The surface that this nanobody covered on its target, a bacterial plasmid stability protein, was built mostly from helices, with loops completing it. It mixed aliphatic and aromatic side chains with charged and polar ones. All structures and changes in binding described here came from computation, and none was measured.

Target sequence: MKYLLDTNVISEIRKRNSNPRVLSYMRNIPIEDLFLSVVCIGEIAKGIEKLPLGKKKEELAYWLDSAVPEQFADCILPLDSECMQEWGRMCAKSKRTLPVLDSLIAATALVHRLILLTRNISDFEDIPGLSCISPWNGKH

Starting nanobody: EVQLVESGGGLVQPGGSLRLSCAASGFTLARVPFIGWVRRAPGKGEELVAYINRFPGDTDYADSVKGRFTISADISKNTAYLQMNSLRVEDTAVYYCAKGNSLVGPDFDHWGQGTLVTVSS

In silico complex, binder last:
Amino acid sequence: MKYLLDTNVISEIRKRNSNPRVLSYMRNIPIEDLFLSVVCIGEIAKGIEKLPLGKKKEELAYWLDSAVPEQFADCILPLDSECMQEWGRMCAKSKRTLPVLDSLIAATALVHRLILLTRNISDFEDIPGLSCISPWNGKH
Amino acid sequence: EVQLVESGGGLVQPGGSLRLSCAASGFTLARVPFIGWVRRAPGKGEELVAYINRFPGDTDYADSVKGRFTISADISKNTAYLQMNSLRVEDTAVYYCAKGNSLVGPDFDHWGQGTLVTVSS
């Protein structure tokens, strides 16, 4: 099984006192089965920019610039034409206005046939063909 | 095939130094979340000696070895190292290199054969 990580999963596993259910779920997934979206990279970069100047901000910036690209390499997925076409079709068929960042992540998962790992599966339940799992409860 | 091959063990006097090497093959060290050293002394269980957590990119050590041991990796050689200084008799153990493939840890899934370190007069 191959998975796309939502930003909230990444944020959780980086905590010193992460939720034990999330850690247990993630422990069983090898890193080569994990993918990131450039949307998540952008959300992480935004969060780091809001931090006060200091050692923590510098360490996180280095981590995002160096460690993440090295560990994930080709598993950081872009918003290419195929992804954006799927995004357009998905938004047009939806009965509600989909939040842009969530819908871009969902389109990425659909195009690449990935299971989306996220805390908030209710935000995605109305997207046809999308498989979501919440590591917080391990059900969908 | 994933392999970890330790070397550099031997007999050393108290206060001496050794450098253990762990040559990795079948995977790239740069991409694994965890690489570390575990030791097993006679009559004792396993002790996690040191590890590198590449997500988020820090090192950690057992209290018993802090300030004396240093873990490192040379990505270009696909090799991890354990520099052991100021060795003590209680450091006598078989030392295993280990890796983990999960973002969360330390949780190791492969071990080497081990290399014996004996600290004795």

Residues are numbered sequentially along each chain, not by an antibody scheme, and every substitution was in the binder. At the start, Ala30 and Pro33 of CDR1 rested on target Glu70 and Ile31, respectively. In CDR2, Arg54 formed a salt bridge with target Glu70, and Phe55 lay against target Ile13, Arg14 and Trp63. CDR3 set Leu103 and Val104 against mostly nonpolar side chains, while its Asn101, Ser102 and Asp107 made polar contacts.

The first candidate combined Phe55 to Tyr with Asn101 to Gln and was computed to be unfavorable. It could not be placed reliably on the target, so only the old contacts offered clues. Tyrosine brought a hydroxyl toward target Ile13 and Trp63, and the longer glutamine might have missed Asn101's hydrogen bond to target Glu32.

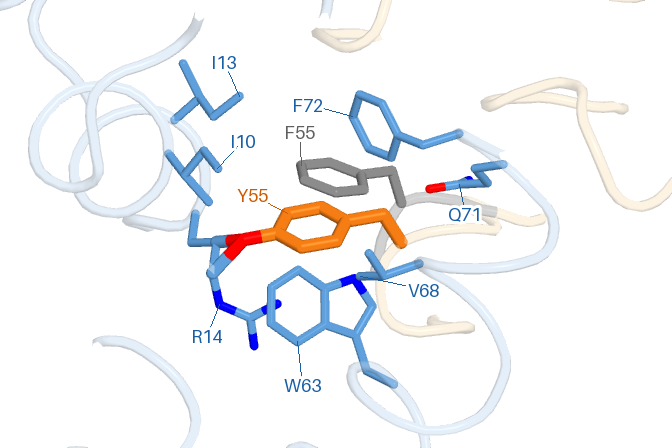
Phe55 to Tyr, with the old side chain in gray, the new one in orange, and target residues including Ile13, Arg14 and Trp63 in blue. The close-ups each come from a single predicted structure, whose polar contacts are dashed; some don't hold up in repeat predictions, and the text doesn't count them.

Val32 to Ala, made alone, was computed to be favorable and became the best design so far. Both side chains only grazed target Gln71, so the contacts did not explain the gain.

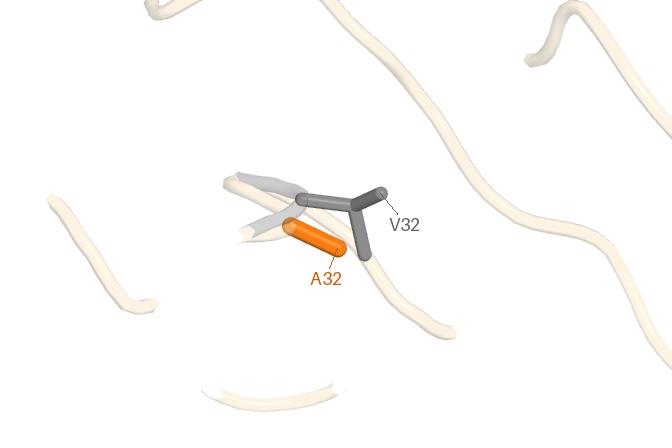
Val32 to Ala, with no target residue near enough to be drawn.

Asn101 to Pro with Ser102 to Arg was computed to be strongly unfavorable, leaving no dependable pose. Asn101 had shared a backbone hydrogen bond with target Ile31, and Ser102 had bonded to the backbone of target Met26 and Arg27. Proline lacks an amide hydrogen and arginine is far larger than serine, so either could have upset this close fit.

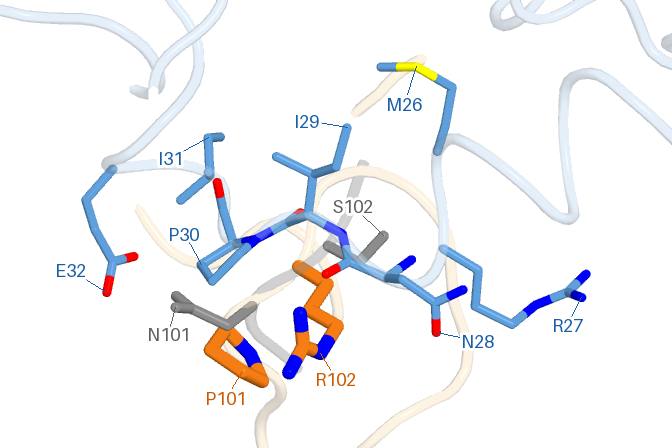
Asn101 to Pro and Ser102 to Arg beside the target stretch from Met26 to Glu32.

For Phe55 to Val with Gly105 to Gln, the computed effect was also strongly unfavorable, and the binder's placement was uncertain. Valine may have been too short to replace the ring against target Ile13 and Trp63, or glutamine may have crowded the loop near target Arg27.

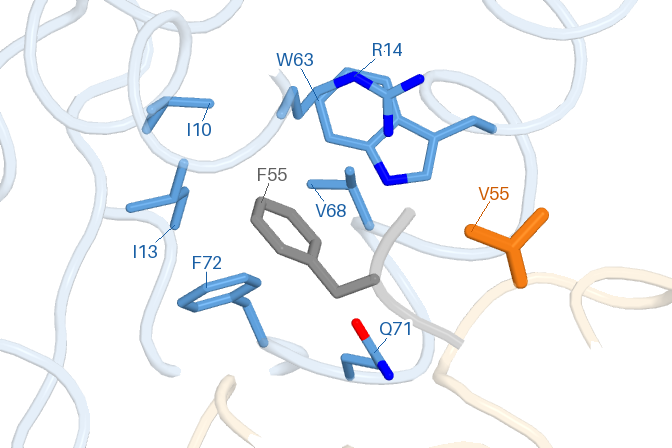
Phe55 to Val, laid onto the earlier design's pose, near target Ile13, Trp63 and Phe72.

The next candidate, Val104 to Asp with Asp107 to Pro, was computed to be highly unfavorable and gave no trustworthy complex. Val104 had nestled among target Ile13, Leu23, Met26 and Arg27, a largely nonpolar site where a carboxylate would probably be costly to bury. Proline also removed an acid lying against target Arg27.

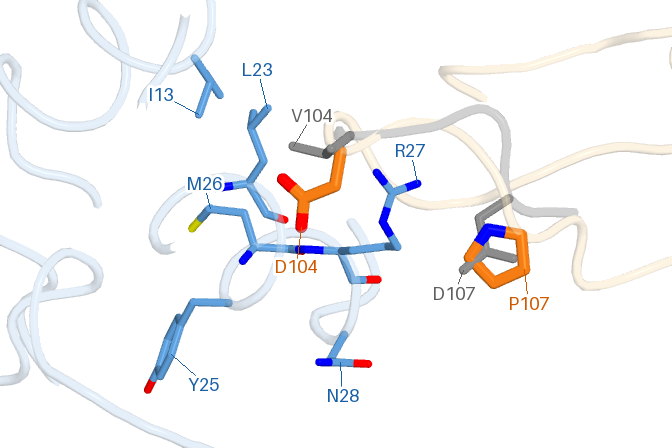
Val104 to Asp and Asp107 to Pro, laid onto the earlier design's pose, near target Ile13, Leu23, Met26 and Arg27.

Gly105 to Ser was computed to be about neutral and was not kept. Serine settled against target Arg27, which gained a salt bridge to binder Asp107. Losses may have offset this: binder Ser102 gave up its bond to target Met26 and its packing on Arg27, and binder Leu103 came away from target Ile31.

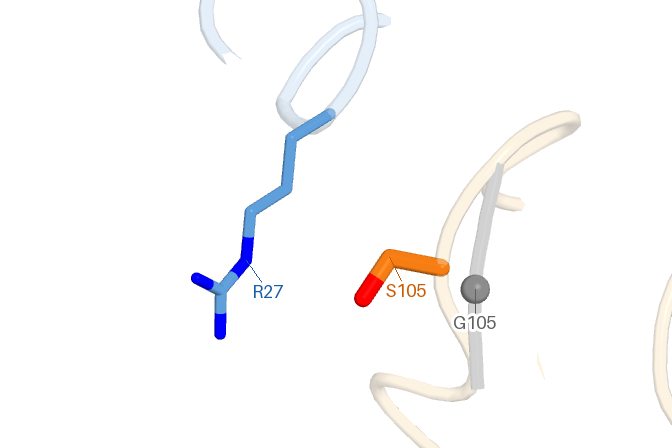
Gly105 to Ser beside target Arg27.

Ala32 to Ser with Asn101 to Phe likewise made little computed difference and was set aside. Ser32 still only brushed target Gln71. Phe101 lost the hydrogen bond to target Glu32 but kept the packing on target Pro30 and the backbone bond to Ile31. Elsewhere, binder Arg31 met target Ala73 and binder Asp107 paired with target Arg27, perhaps in compensation.

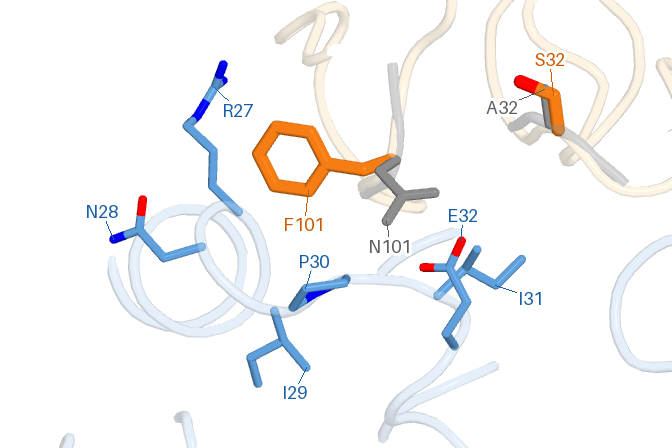
Asn101 to Phe and Ala32 to Ser, with target residues Arg27 through Glu32.

On its own, Arg31 to Gly was computed to be strongly unfavorable, with no reliable pose. The arginine had only skimmed target Ile31, Glu70 through Ala73, and Cys75, so its contacts hardly explained so large an effect. Glycine may have made CDR1 too flexible.

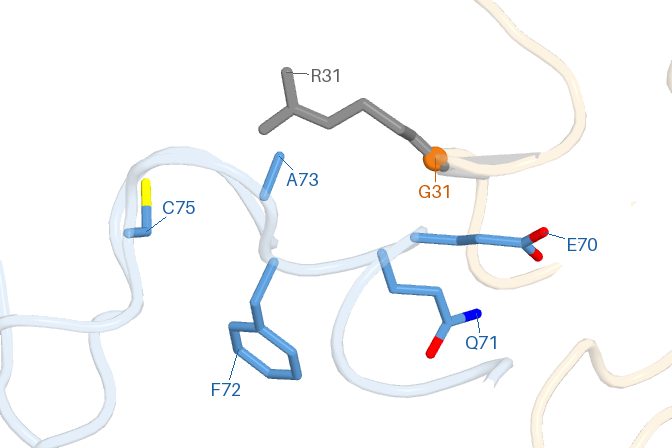
Arg31 to Gly, laid onto the earlier design's pose, near target Glu70, Gln71 and Ala73.

Pairing Arg31 to Ser with Phe55 to Trp was computed to be very unfavorable, and the complex was left undefined. The arginine's light contacts were again at stake, and tryptophan may have been too bulky for the space by target Ile13 and Trp63. The two effects could not be separated.

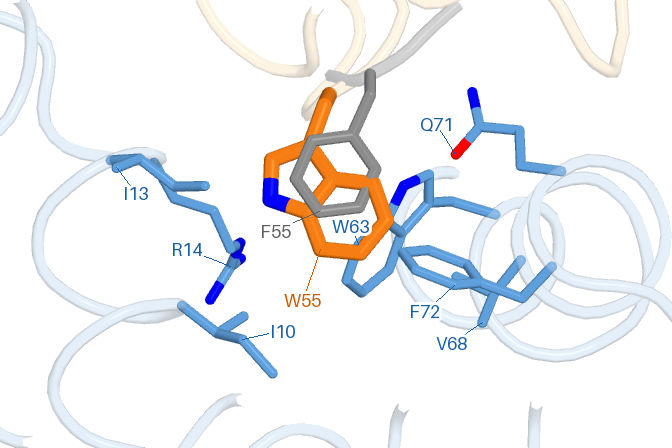
Phe55 to Trp among target Ile13, Arg14, Trp63 and Phe72.

Pro33 to Leu with Gly105 to Arg came out as strongly unfavorable in the computation, without a credible placement. Leucine replaced a rigid ring that had rested on target Ile31, and arginine put a positive charge near target Arg27, where repulsion was plausible.

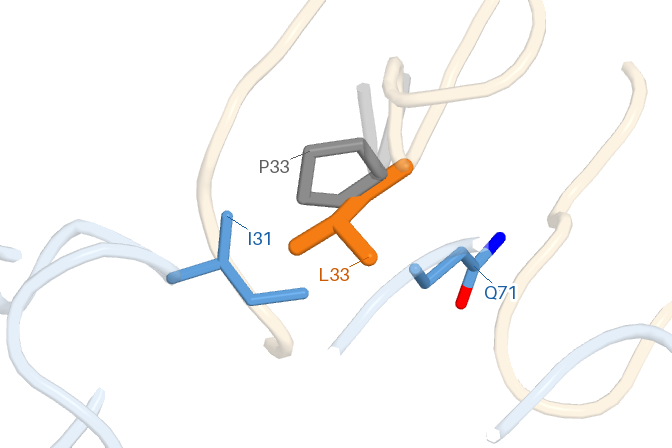
Pro33 to Leu near target Ile31 and Gln71.

Asn101 to Glu with Ser102 to Asn was computed to be highly unfavorable, and no clear pose emerged. An acid now stood where Asn101 had bonded to target Glu32, possibly repelling it. Asparagine may also have been too large to copy Ser102's bonds to the target backbone.

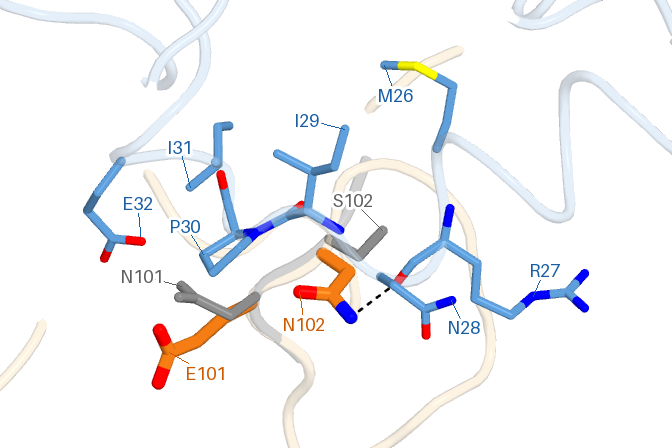
Asn101 to Glu and Ser102 to Asn along target Met26 through Glu32.

Arg54 to Pro together with Pro56 to Phe was computed to be strongly unfavorable, again with an uncertain pose. Proline could not replace Arg54's salt bridge to target Glu70. Pro56 had only lightly touched target Arg14 and Trp63, but moving a proline within CDR2 may have reshaped the loop.

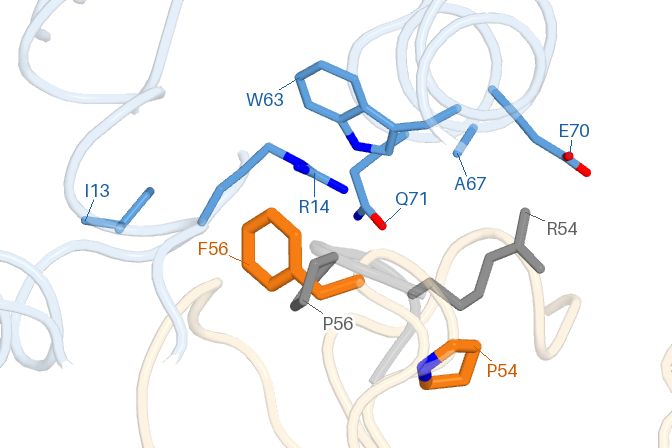
Arg54 to Pro and Pro56 to Phe near target Arg14, Trp63 and Glu70.

Pro56 to Glu together with Asn101 to Phe was computed to be strongly favorable, and both joined Ala32 in the best design so far. Glu56 lay against target Arg14, a good match of charges, though no salt bridge was seen. Phe101 kept the contacts with target Pro30 and Ile31. Backbone hydrogen bonds appeared from binder Ala32 to target Gln71 and from binder Phe55 to target Trp63, and binder Asp107 bridged to target Arg27, while the bonds to target Met26 and Glu32 were lost. The earlier neutral candidate containing Phe101 hinted that Glu56 mattered more, but neither was tested alone.

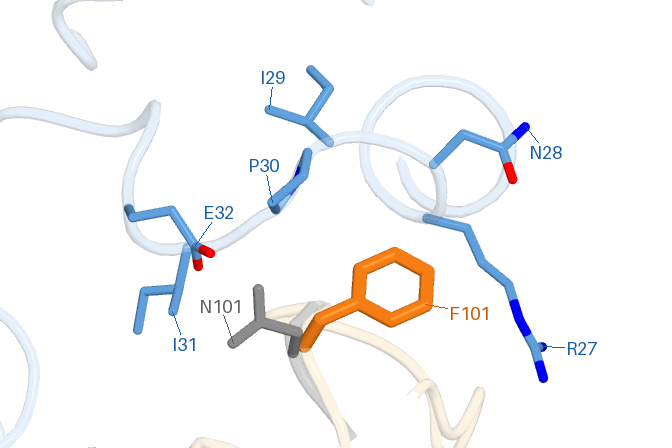
Asn101 to Phe beside target Asn28, Pro30, Ile31 and Glu32.

Against this new background, Pro33 to Ala with Gly105 to Gln was computed to be very unfavorable. Gln105 gained packing and a hydrogen bond with target Arg27, whereas Ala33 scarcely reached target Ile31. Lost proline packing or altered loop shapes may have outweighed the new bond, a reminder that an added contact need not mean a better design.

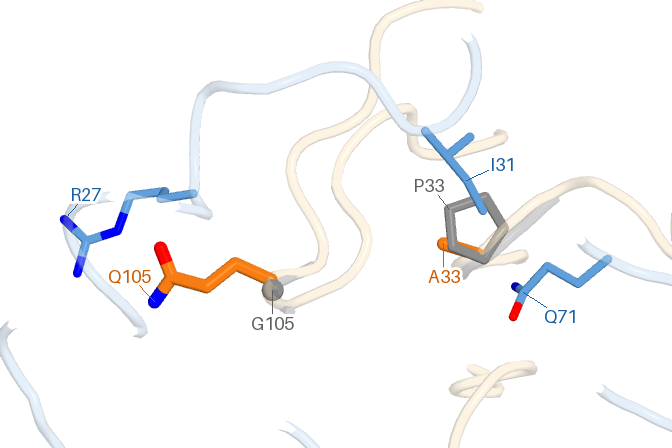
Pro33 to Ala and Gly105 to Gln with target Arg27, Ile31 and Gln71.

The single substitution Phe55 to Lys was computed to be strongly unfavorable. The ring had pressed against target Ile10, Ile13, Arg14, Trp63 and Gln71, while lysine made only glancing contacts. The backbone bonds to target Trp63 and Gln71 disappeared, and a new salt bridge from binder Lys99 to target Glu32 evidently did not compensate.

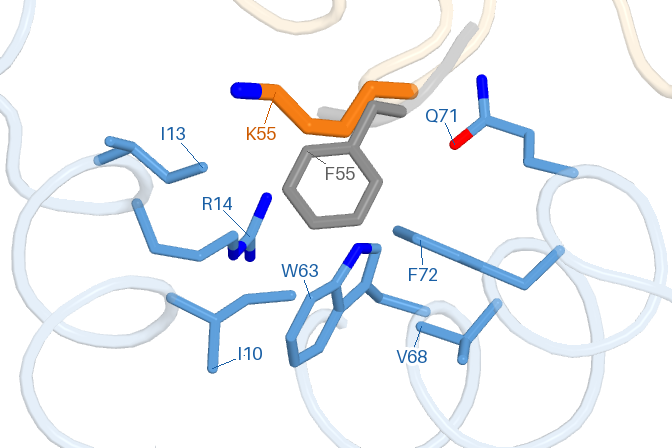
Phe55 to Lys among target Ile10, Ile13, Arg14 and Trp63.

Phe55 to Glu was computed to be strongly unfavorable too, and could not be positioned with confidence. Since both charges fared badly, the site around target Ile13 and Trp63 probably called for nonpolar packing, despite its neighbor Arg14.

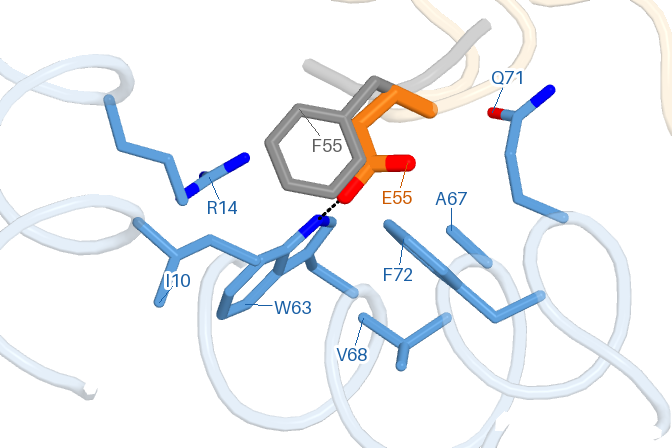
Phe55 to Glu near target Ile10, Arg14, Trp63 and Gln71.

With Asn53 to Phe and Pro106 to Leu, the computed result was highly unfavorable. Neither new side chain held a steady contact, and of the old pair only Pro106 had grazed the target, at Arg27. Yet binder Arg54 lost its salt bridge to target Glu70, and binder Phe55 and Asp107 lost their packing on target Ile13 and Arg27, respectively. One or both substitutions probably acted indirectly, by displacing neighbors.

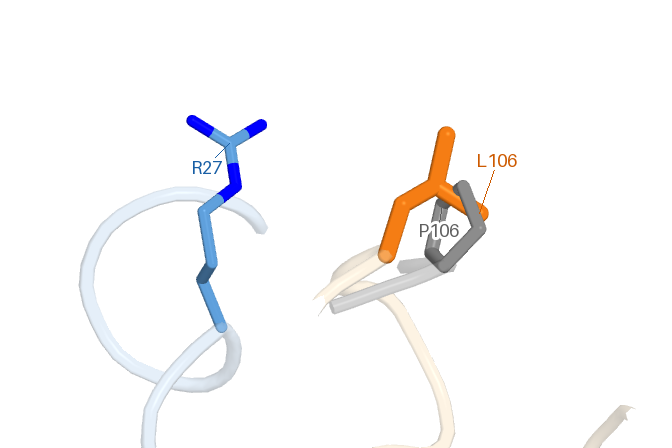
Pro106 to Leu near target Arg27.

Gly57 to Phe with Gly105 to Ser was computed to be favorable, and both were carried forward. Where Gly57 had made no lasting contact, the new ring lay against target Tyr62, Trp63 and Ala67, a surface suited to an aromatic partner. Ser105 leaned on target Arg27, while binder Asp107 lost its packing there. Ser105 alone had been neutral in an earlier background, so Phe57 was the likelier source of the gain.

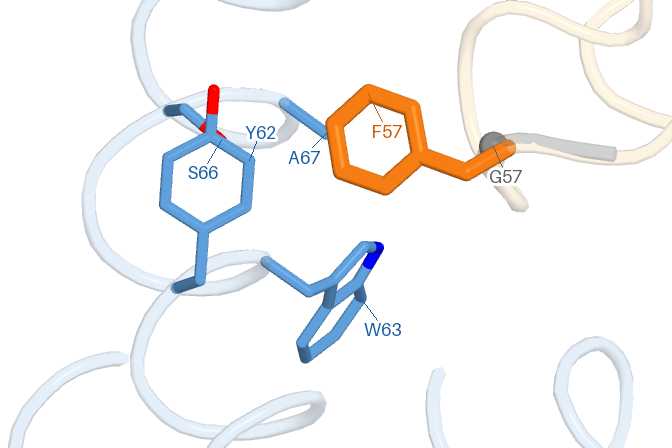
Gly57 to Phe with target Tyr62, Trp63, Ser66 and Ala67.

That candidate was the best overall, carrying Val32 to Ala, Pro56 to Glu, Gly57 to Phe, Asn101 to Phe and Gly105 to Ser. Its predicted binding was far better than the starting design's, and its interface was modelled with confidence.

Final nanobody: EVQLVESGGGLVQPGGSLRLSCAASGFTLARAPFIGWVRRAPGKGEELVAYINRFEFDTDYADSVKGRFTISADISKNTAYLQMNSLRVEDTAVYYCAKGFSLVSPDFDHWGQGTLVTVSS

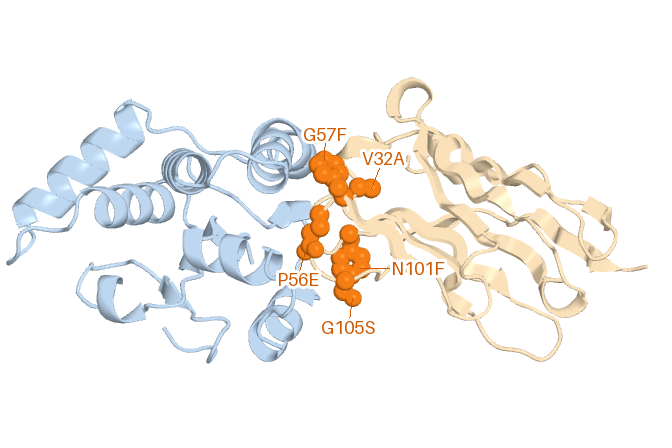
The final complex, with the target in pale blue, the binder in pale orange, and side chains that differ from the start as orange spheres.

Overall, the predictions favored a nonpolar core edged with matching charges. Binder Phe55 and Phe57 covered the region around target Trp63, binder Leu103 and Val104 covered the aliphatic patch around target Ile13, and binder Pro33 sat on target Ile31. Binder Arg54 and Asp107 paired with target Glu70 and Arg27. The favored binder also kept Arg31, small side chains at 32, 102 and 105, and glutamate at 56, although that acid held no steady contact in the final model. Position 101 accepted asparagine or phenylalanine, both preserving the backbone bond to target Ile31.

The clearest things to avoid in the binder were a charge at 55 and glycine at 31. Paired substitutions argued, less directly, against other replacements for Phe55, acids at 101 or 104, larger side chains at 102, long ones at 105, and adding or removing prolines at 33, 54, 101, 106 or 107.